# Minibinder variants against the proline-rich loops of ArsC

A tyrosine in a Pro-Tyr-Leu-Pro loop was the most distinctive residue of the site on the bacterial arsenate reductase ArsC, with a hydrophobic patch to one side and arginines to the other. Variants of a 73-residue helical minibinder were compared at this site. All structures and binding effects were computed rather than measured.

Target sequence: MKEKIKIAFVCVHNSCRSQMAEAIAKLIAADSFEAYSAGVEIKQLNQEAVAVIHELYGVDMNQSQKSKLISDIPPVDIVVTMGCNVDCPYLPCRYREDWGLEDPTGKDKTEFIKTAELIENKLRDLKDRIKSGKLKI

Starting binder: NNSLAEPLKYFLGYYAYYRKKVAEGKTEIADKIRKQLVSYAKMIIEEYEGAKGEDAKDLDIIREVLAILKALQ

Predicted complex (target, then binder):
């Protein structure tokens, strides 16, 4: 029996970047990851992010996801922080990395699309590092 | 690079966050964090046992984790 690697995407509010990462991971990396997202001061799901994820992937995050505190998710193997300015506590995990993504909130739709593309690339790279043995979990 | 020092650092940082939530009177959040800390403490102990730890530094780490685990339960 094979257990999937649990991964949590974390930003301050769990309203945009980390939610987008959870949604994309569930679509393109479900074979590798059981994906979660969380924040430390949750806010409502960003509706521009909802619209872009729906347009790009056909997923309605309003129905499939919600903003959650880091205290609300199970223990995970990997923690990914979305940007260098995120002031988050050290959520325990086996491995952590920061993706350094700019917050697209309040910017043009093209910035949300770029964020989604970066997330896809980061997910594929992470999967490849684990699959090749460069990263042992 | 199987050192327990970095997992201990993260565990202690989250334990400090737990204590902050207790001090703030956020009992429901604190209880959820306590359960996470218990799970993570057990994970650290399992890593130690699996590596057949014999390093005195690892032993000190495990003693600290066990003391906190006892206090959390």
């Amino acid at each position: 029996m094979k257990e999937k690697i649990k991964i949590a995407f974390v930003c301050v509010h769990n309203s945009c970047r980390s939610q987008m990462a959870e949604a994309i991971a569930k679509l393109i990396a479900a074979d590798s990851f059981e994906a979660y997202s969380a924040g430390v001061e949750i806010k409502q799901l960003n509706q521009e992010a909802v619209a872009v994820i729906h347009e790009l992937y056909g997923v309605d995050m309003n129905q499939s996801q919600k903003s959650k505190l880091i205290s609300d998710i199970p223990p995970v193997d990997i923690v990914v922080t979305m940007g260098c300015n995120v002031d988050c506590p050290y959520l325990p995990c086996r491995y952590r990395e920061d993706w350094g993504l700019e917050d697209p909130t309040g910017k043009d739709k093209t910035e949300f699309i770029k964020t989604a593309e970066l997330i896809e690339n980061k997910l594929r790279d992470l999967k490849d590092r684990i699959k090749s043995g460069k990263l042992k979990i | 690079n199987n050192s327990l020092a970095e997992p201990l650092k993260y565990f202690l940082g989250y334990y400090a966050y737990y204590r902050k939530k207790v001090a703030e009177g956020k009992t429901e959040i604190a209880d959820k964090i306590r359960k996470q800390l218990v799970s993570y403490a057990k994970m650290i102990i399992e890593e130690y046992e699996g590596a057949k730890g014999e390093d005195a530094k690892d032993l000190d780490i495990i003693r600290e984790v066990l003391a906190i685990l006892k206090a959390l339960q």

In the starting model, binder helix 1 laid Lys9, Tyr10, Tyr14 and Tyr17 across the target's Tyr90 loop and nearby Ile70. Helix 2 reached from target Ser71 and Asp72 to Arg94. Each round applied changes to the parent sequence, meaning the best binder up to that point.

## The Tyr90 loop and the Asp72 edge

Round 1 combined K9L and K32H and was predicted to weaken binding. Binder Lys9 had rested on target Tyr90, while Lys32 had touched Ser71 and formed a salt bridge with Asp72. Histidine, being mostly neutral, would probably not sustain that bridge. The variant could not be placed reliably, however, and the parent sequence was kept.

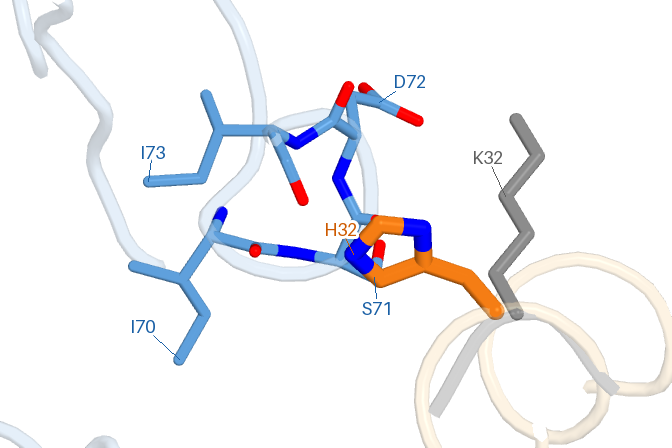
K32H laid onto the earlier pose, with the old side chain gray, the new one orange and target residues, including Ser71 and Asp72, blue. Dashes in these pictures mark polar contacts in a single prediction; the text follows the consensus of the predictions, so the two can differ.

K9Y and Y14W, in round 2, also weakened predicted binding and were dropped. Binder Tyr14 had sat among target Ile70, Tyr90, Leu91 and Pro92. No dependable pose emerged, but a larger indole there, or a new ring at position 9, may have crowded the loop.

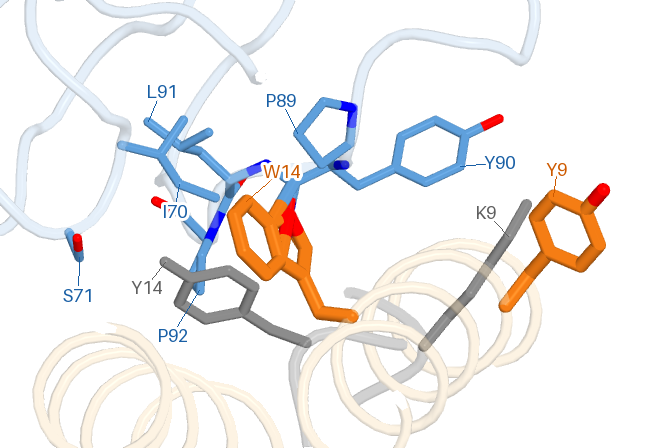
Y14W and K9Y beside target Ile70 and the loop from Pro89 to Pro92.

In round 3, K32H with Y40R was predicted to weaken binding, and neither was kept. Binder Tyr40 had packed against target Pro92, a favorable pairing of aromatic and proline rings. The new geometry was uncertain, although arginine plausibly gave up that packing while histidine compromised the bridge to target Asp72.

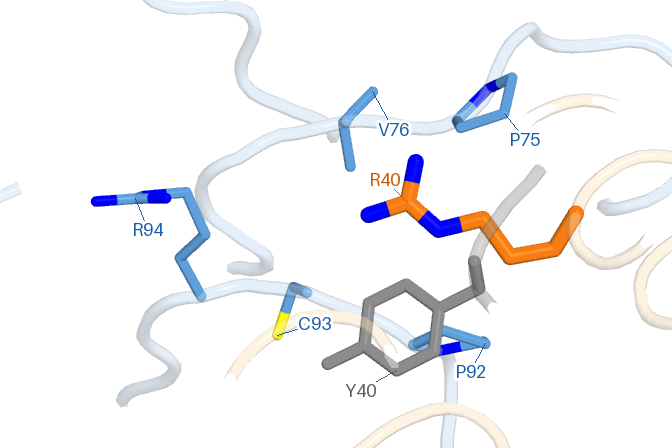
Y40R near target Pro75, Pro92 and Arg94.

Round 4 paired Y14W with Y17F, and modelled binding weakened, so the parent sequence stood. Binder Tyr17 had covered target Ile70 and Pro89. Without a trustworthy pose, the loss of its hydroxyl could not be separated from the added bulk at position 14. Keeping both positions aromatic was evidently not enough.

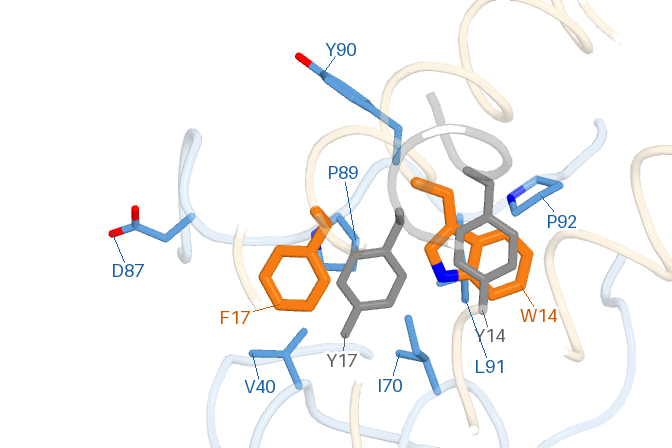
Y14W and Y17F with target Ile70, Pro89, Tyr90 and Pro92.

## The Arg94 and Arg96 flank

K9R, Y10R and I29V were predicted to weaken binding in round 5 and were discarded. Binder Tyr10 had leaned on target Tyr90 and Arg96, whereas Ile29 had only grazed Leu69 and Ser71. The variant's placement was unresolved, but an arginine at position 10 could have been repelled by target Arg96.

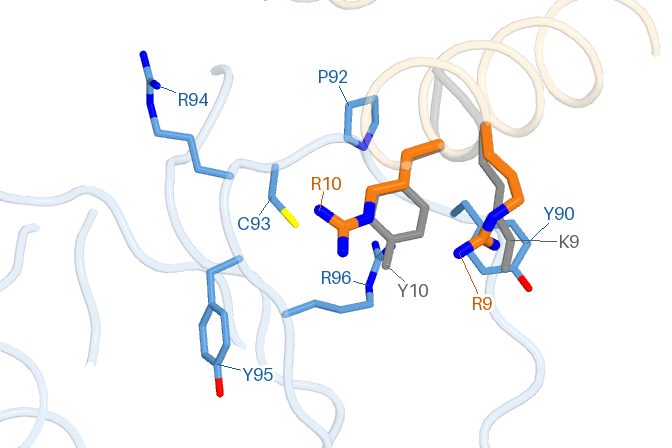
Y10R and K9R laid onto the earlier pose, near target Tyr90, Arg94 and Arg96.

Round 6 introduced Y10D and E47D, which were predicted to strengthen binding. Binder Asp10 still packed against target Tyr90 and now formed a salt bridge with Arg96. The shorter Asp47 preserved the bridge to target Arg94, and binder Ser39 gained contact with Pro75. The new charge pair was the likeliest explanation, though neither change was tested alone. Both entered the parent sequence.

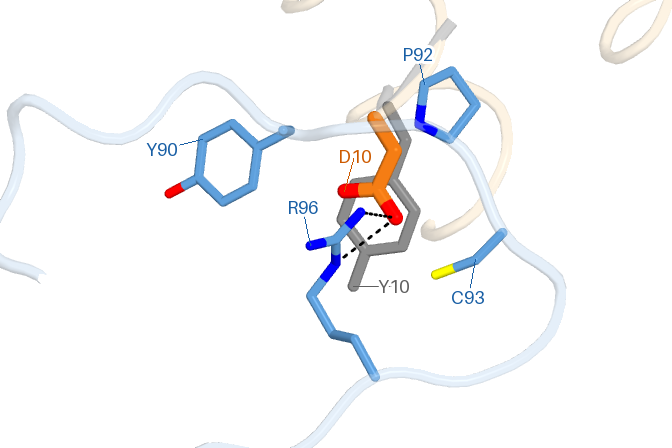
Y10D with target Tyr90, Pro92 and Arg96.

## The Ile70 and Ser71 patch and the periphery

With K32Q and I33L in round 7, predicted binding weakened, and the pair was set aside. Binder Ile33 had only brushed target Ser71, while Lys32 had paired with Asp72. No reliable complex was obtained. As with histidine earlier, the missing positive charge at position 32 was a plausible cost.

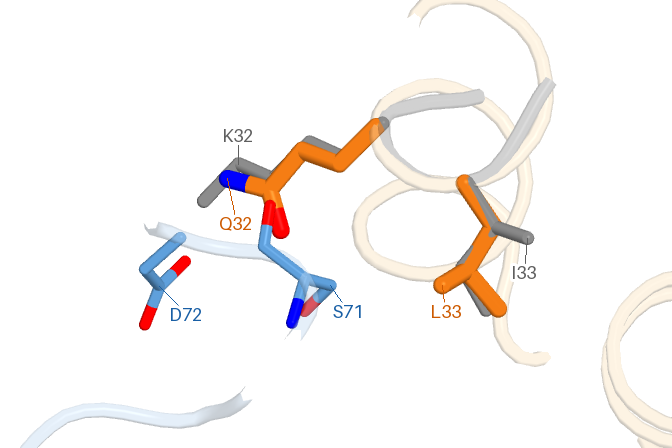
K32Q and I33L laid onto the earlier pose, beside target Ser71 and Asp72.

N2M and K57V left predicted binding about the same in round 8 and were not retained. Neither the binder's N-terminal loop position nor the helix 3 position held a steady target contact, before or after. Binder Tyr40 exchanged its packing and backbone hydrogen bond with target Cys93 for packing against Pro75 and Leu91.

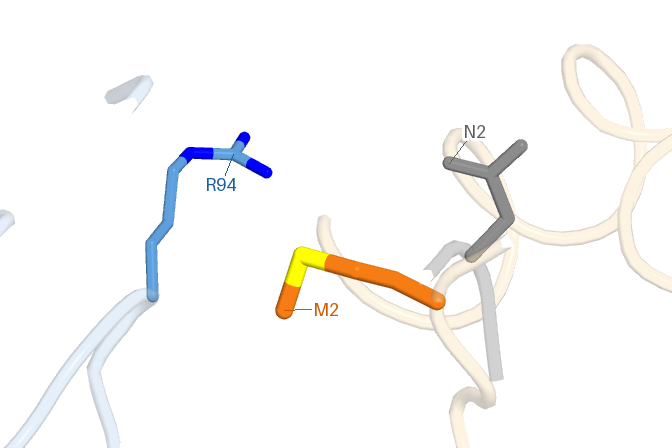
N2M shown with target Arg94.

Round 9, Y17N with Q36A, was predicted to weaken binding greatly, leaving the parent sequence unchanged. Binder Gln36 had hydrogen-bonded to the backbone of target Ile70 and Ile73 and rested against Ser71. An alanine side chain cannot make those bonds, and asparagine offers little of the surface that Tyr17 spread over target Ile70 and Pro89. Either loss could explain why no clear pose was found.

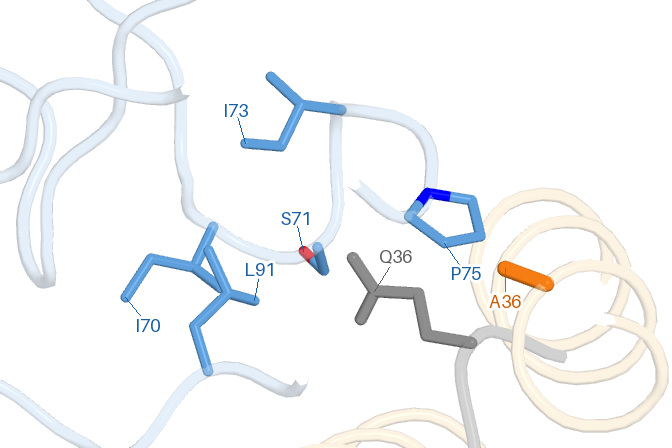
Q36A with target Ile70, Ser71 and Ile73.

## The Leu69 rim

I29E and M43Q strengthened predicted binding in round 10 and were carried forward. Binder Glu29 packed against target Leu69, which isoleucine had scarcely reached, while Gln43 kept only a trace of methionine's contact with Arg94. Binder Asp10 shifted its packing from target Tyr90 to Pro92, Ser39 left Pro75, and Tyr40 lost its hydrogen bond to Cys93. Glutamate may suit a partly exposed rim, but these mixed contacts did not clearly explain the gain.

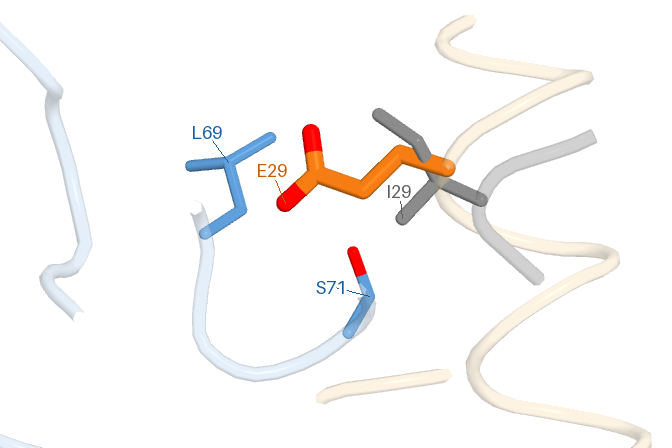
I29E beside target Leu69 and Ser71.

Round 11 combined N2M with the reversal E29I and was predicted to weaken binding, so neither was adopted. Binder Met2 found no steady partner. Ile29 still packed against target Leu69, but binder Ile33 lost its contact with Ser71. Because the earlier pair containing N2M had been neutral, the result suggested a preference for glutamate over isoleucine at position 29.

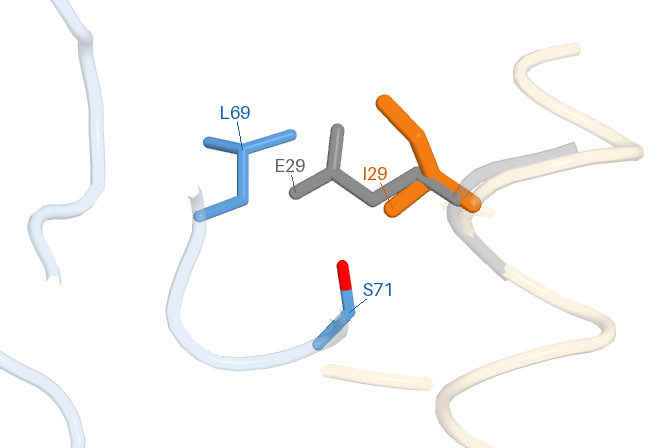
E29I beside target Leu69 and Ser71.

## The surface between Ile70 and Pro89

Y17A and I33V, in round 12, sharply weakened modelled binding and were rejected. Both shortened binder side chains, one over target Ile70 and Pro89 and the other against Ser71. The new arrangement was undetermined, but removing the Tyr17 ring probably cost more packing than trimming Ile33.

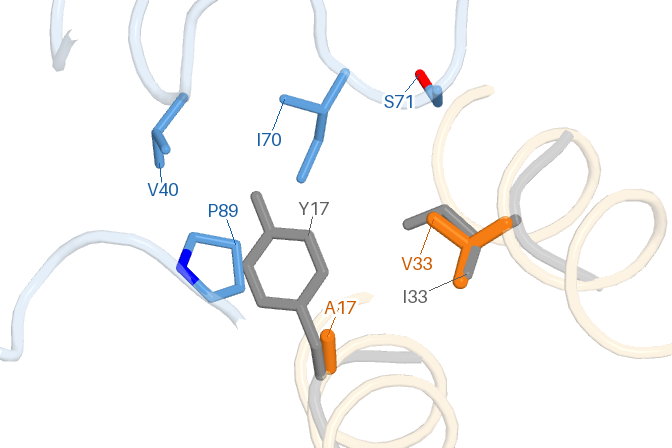
Y17A and I33V laid onto the earlier pose, with target Ile70, Ser71 and Pro89.

In round 13, Y17M and E29T were predicted to weaken binding substantially, and the parent sequence stayed. The variant had no well-defined placement. Flexible methionine may have been a poor substitute for a flat ring on target Pro89, and threonine may have been too short to reach Leu69.

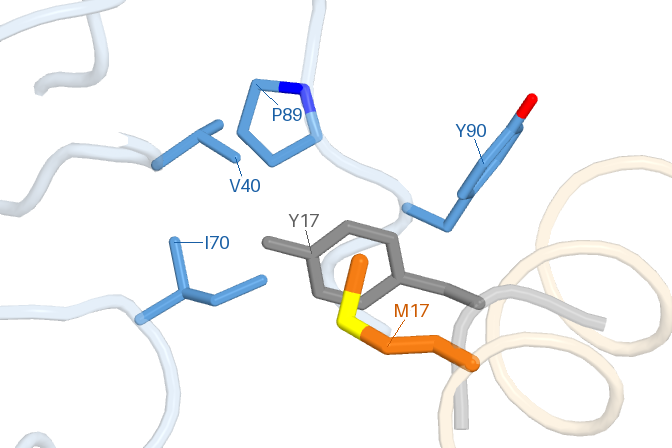
Y17M with target Val40, Ile70, Pro89 and Tyr90.

Y14M and Q36F followed in round 14, where predicted binding fell steeply and neither was kept. Binder Tyr14 had packed against target Ile70, Leu91 and Pro92, a fit that methionine might not reproduce. Phenylalanine also lacks the amide through which Gln36 held the target backbone. These remained inferences, since the complex was not modelled with confidence.

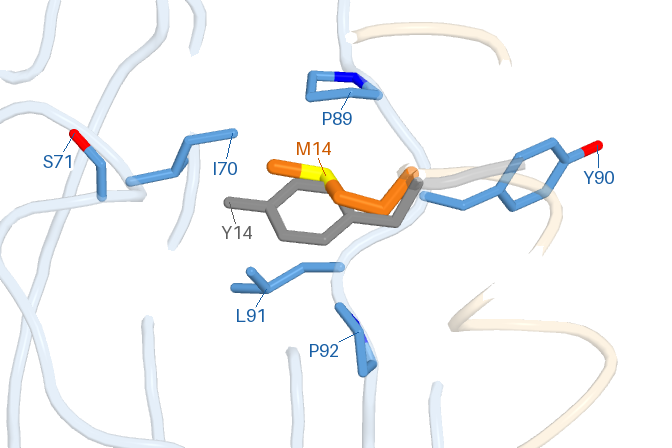
Y14M among target Ile70, Tyr90, Leu91 and Pro92.

Round 15 brought together F11K, Y17F and E29V, which were predicted to weaken binding markedly and were dropped. Binder Phe11 had lightly touched target Pro92, so lysine would bring charge near a nonpolar surface. The variant also lacked the Tyr17 hydroxyl and the Glu29 side chain that had met target Leu69. No credible pose was available to distinguish these effects.

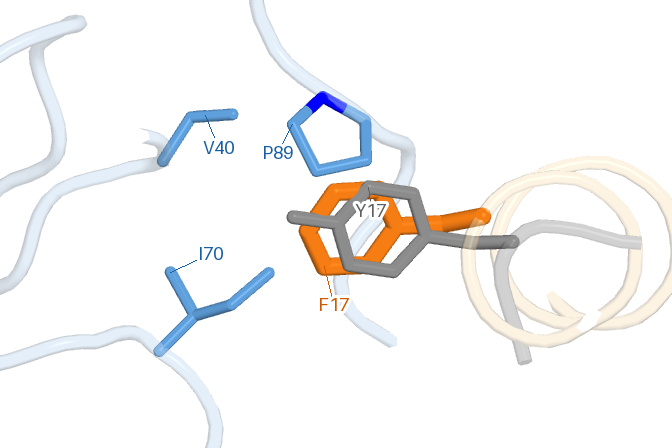
Y17F with target Val40, Ile70 and Pro89.

## The segment from Cys93 to Arg96

N2M, P7R and Q43M, in round 16, were predicted to strengthen binding greatly and joined the parent sequence. Binder positions 2 and 7 had previously made no steady contact. Met2 now lay along target Arg94, Tyr95 and Arg96, while Arg7 hydrogen-bonded to the Cys93 backbone and packed against Arg94 despite their like charges. Binder Met43 only skimmed target Pro75, Val76 and Arg94. Elsewhere, binder Asp10 returned from target Pro92 to Tyr90, Tyr14 gained Pro89, and Tyr40 gained Pro75.

Met2 had not engaged the target in variants that retained Pro7. Replacing that proline may therefore have let the binder's N-terminus settle onto the target strand, although no variant isolated this effect.

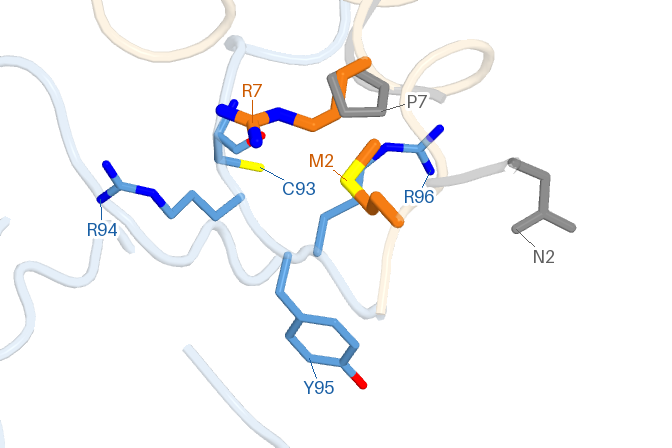
N2M and P7R with target Cys93 through Arg96, the old binder laid onto the new pose.

## The complete interface

The round 16 variant was the best overall, with a confidently modelled interface and far stronger predicted binding than the start. It carried N2M, P7R, Y10D, I29E and E47D, position 43 having returned to methionine.

Final binder: NMSLAERLKDFLGYYAYYRKKVAEGKTEEADKIRKQLVSYAKMIIEDYEGAKGEDAKDLDIIREVLAILKALQ

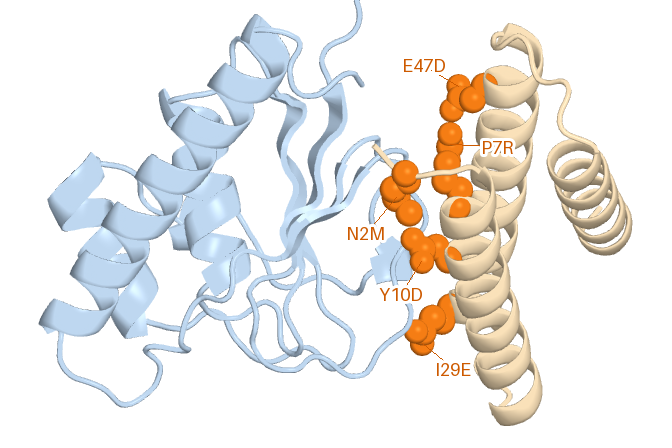
The final complex, with the target pale blue, the binder pale orange and side chains that differ from the start as orange spheres.

The predictions favored a core of binder tyrosines: Tyr14 and Tyr17 over target Ile70 and the Pro89 loop, and Tyr40 against Pro75, Leu91 and Pro92. Beside them, binder Gln36 supplied an amide for the backbone of target Ile70 and Ile73. Complementary charges surrounded this core, with binder Asp10 facing target Arg96, Asp47 facing Arg94 and Lys32 facing Asp72. The preferred binder also placed Glu29 at the rim and combined Met2 with Arg7 along the target's Cys93 to Arg96 segment.

The predictions disfavored variants that replaced the core tyrosines, even with other aromatics, removed the Gln36 amide, neutralized Lys32 or put a positive charge at position 10. Because the changes always came in groups, these preferences were better supported for combinations than for any single residue.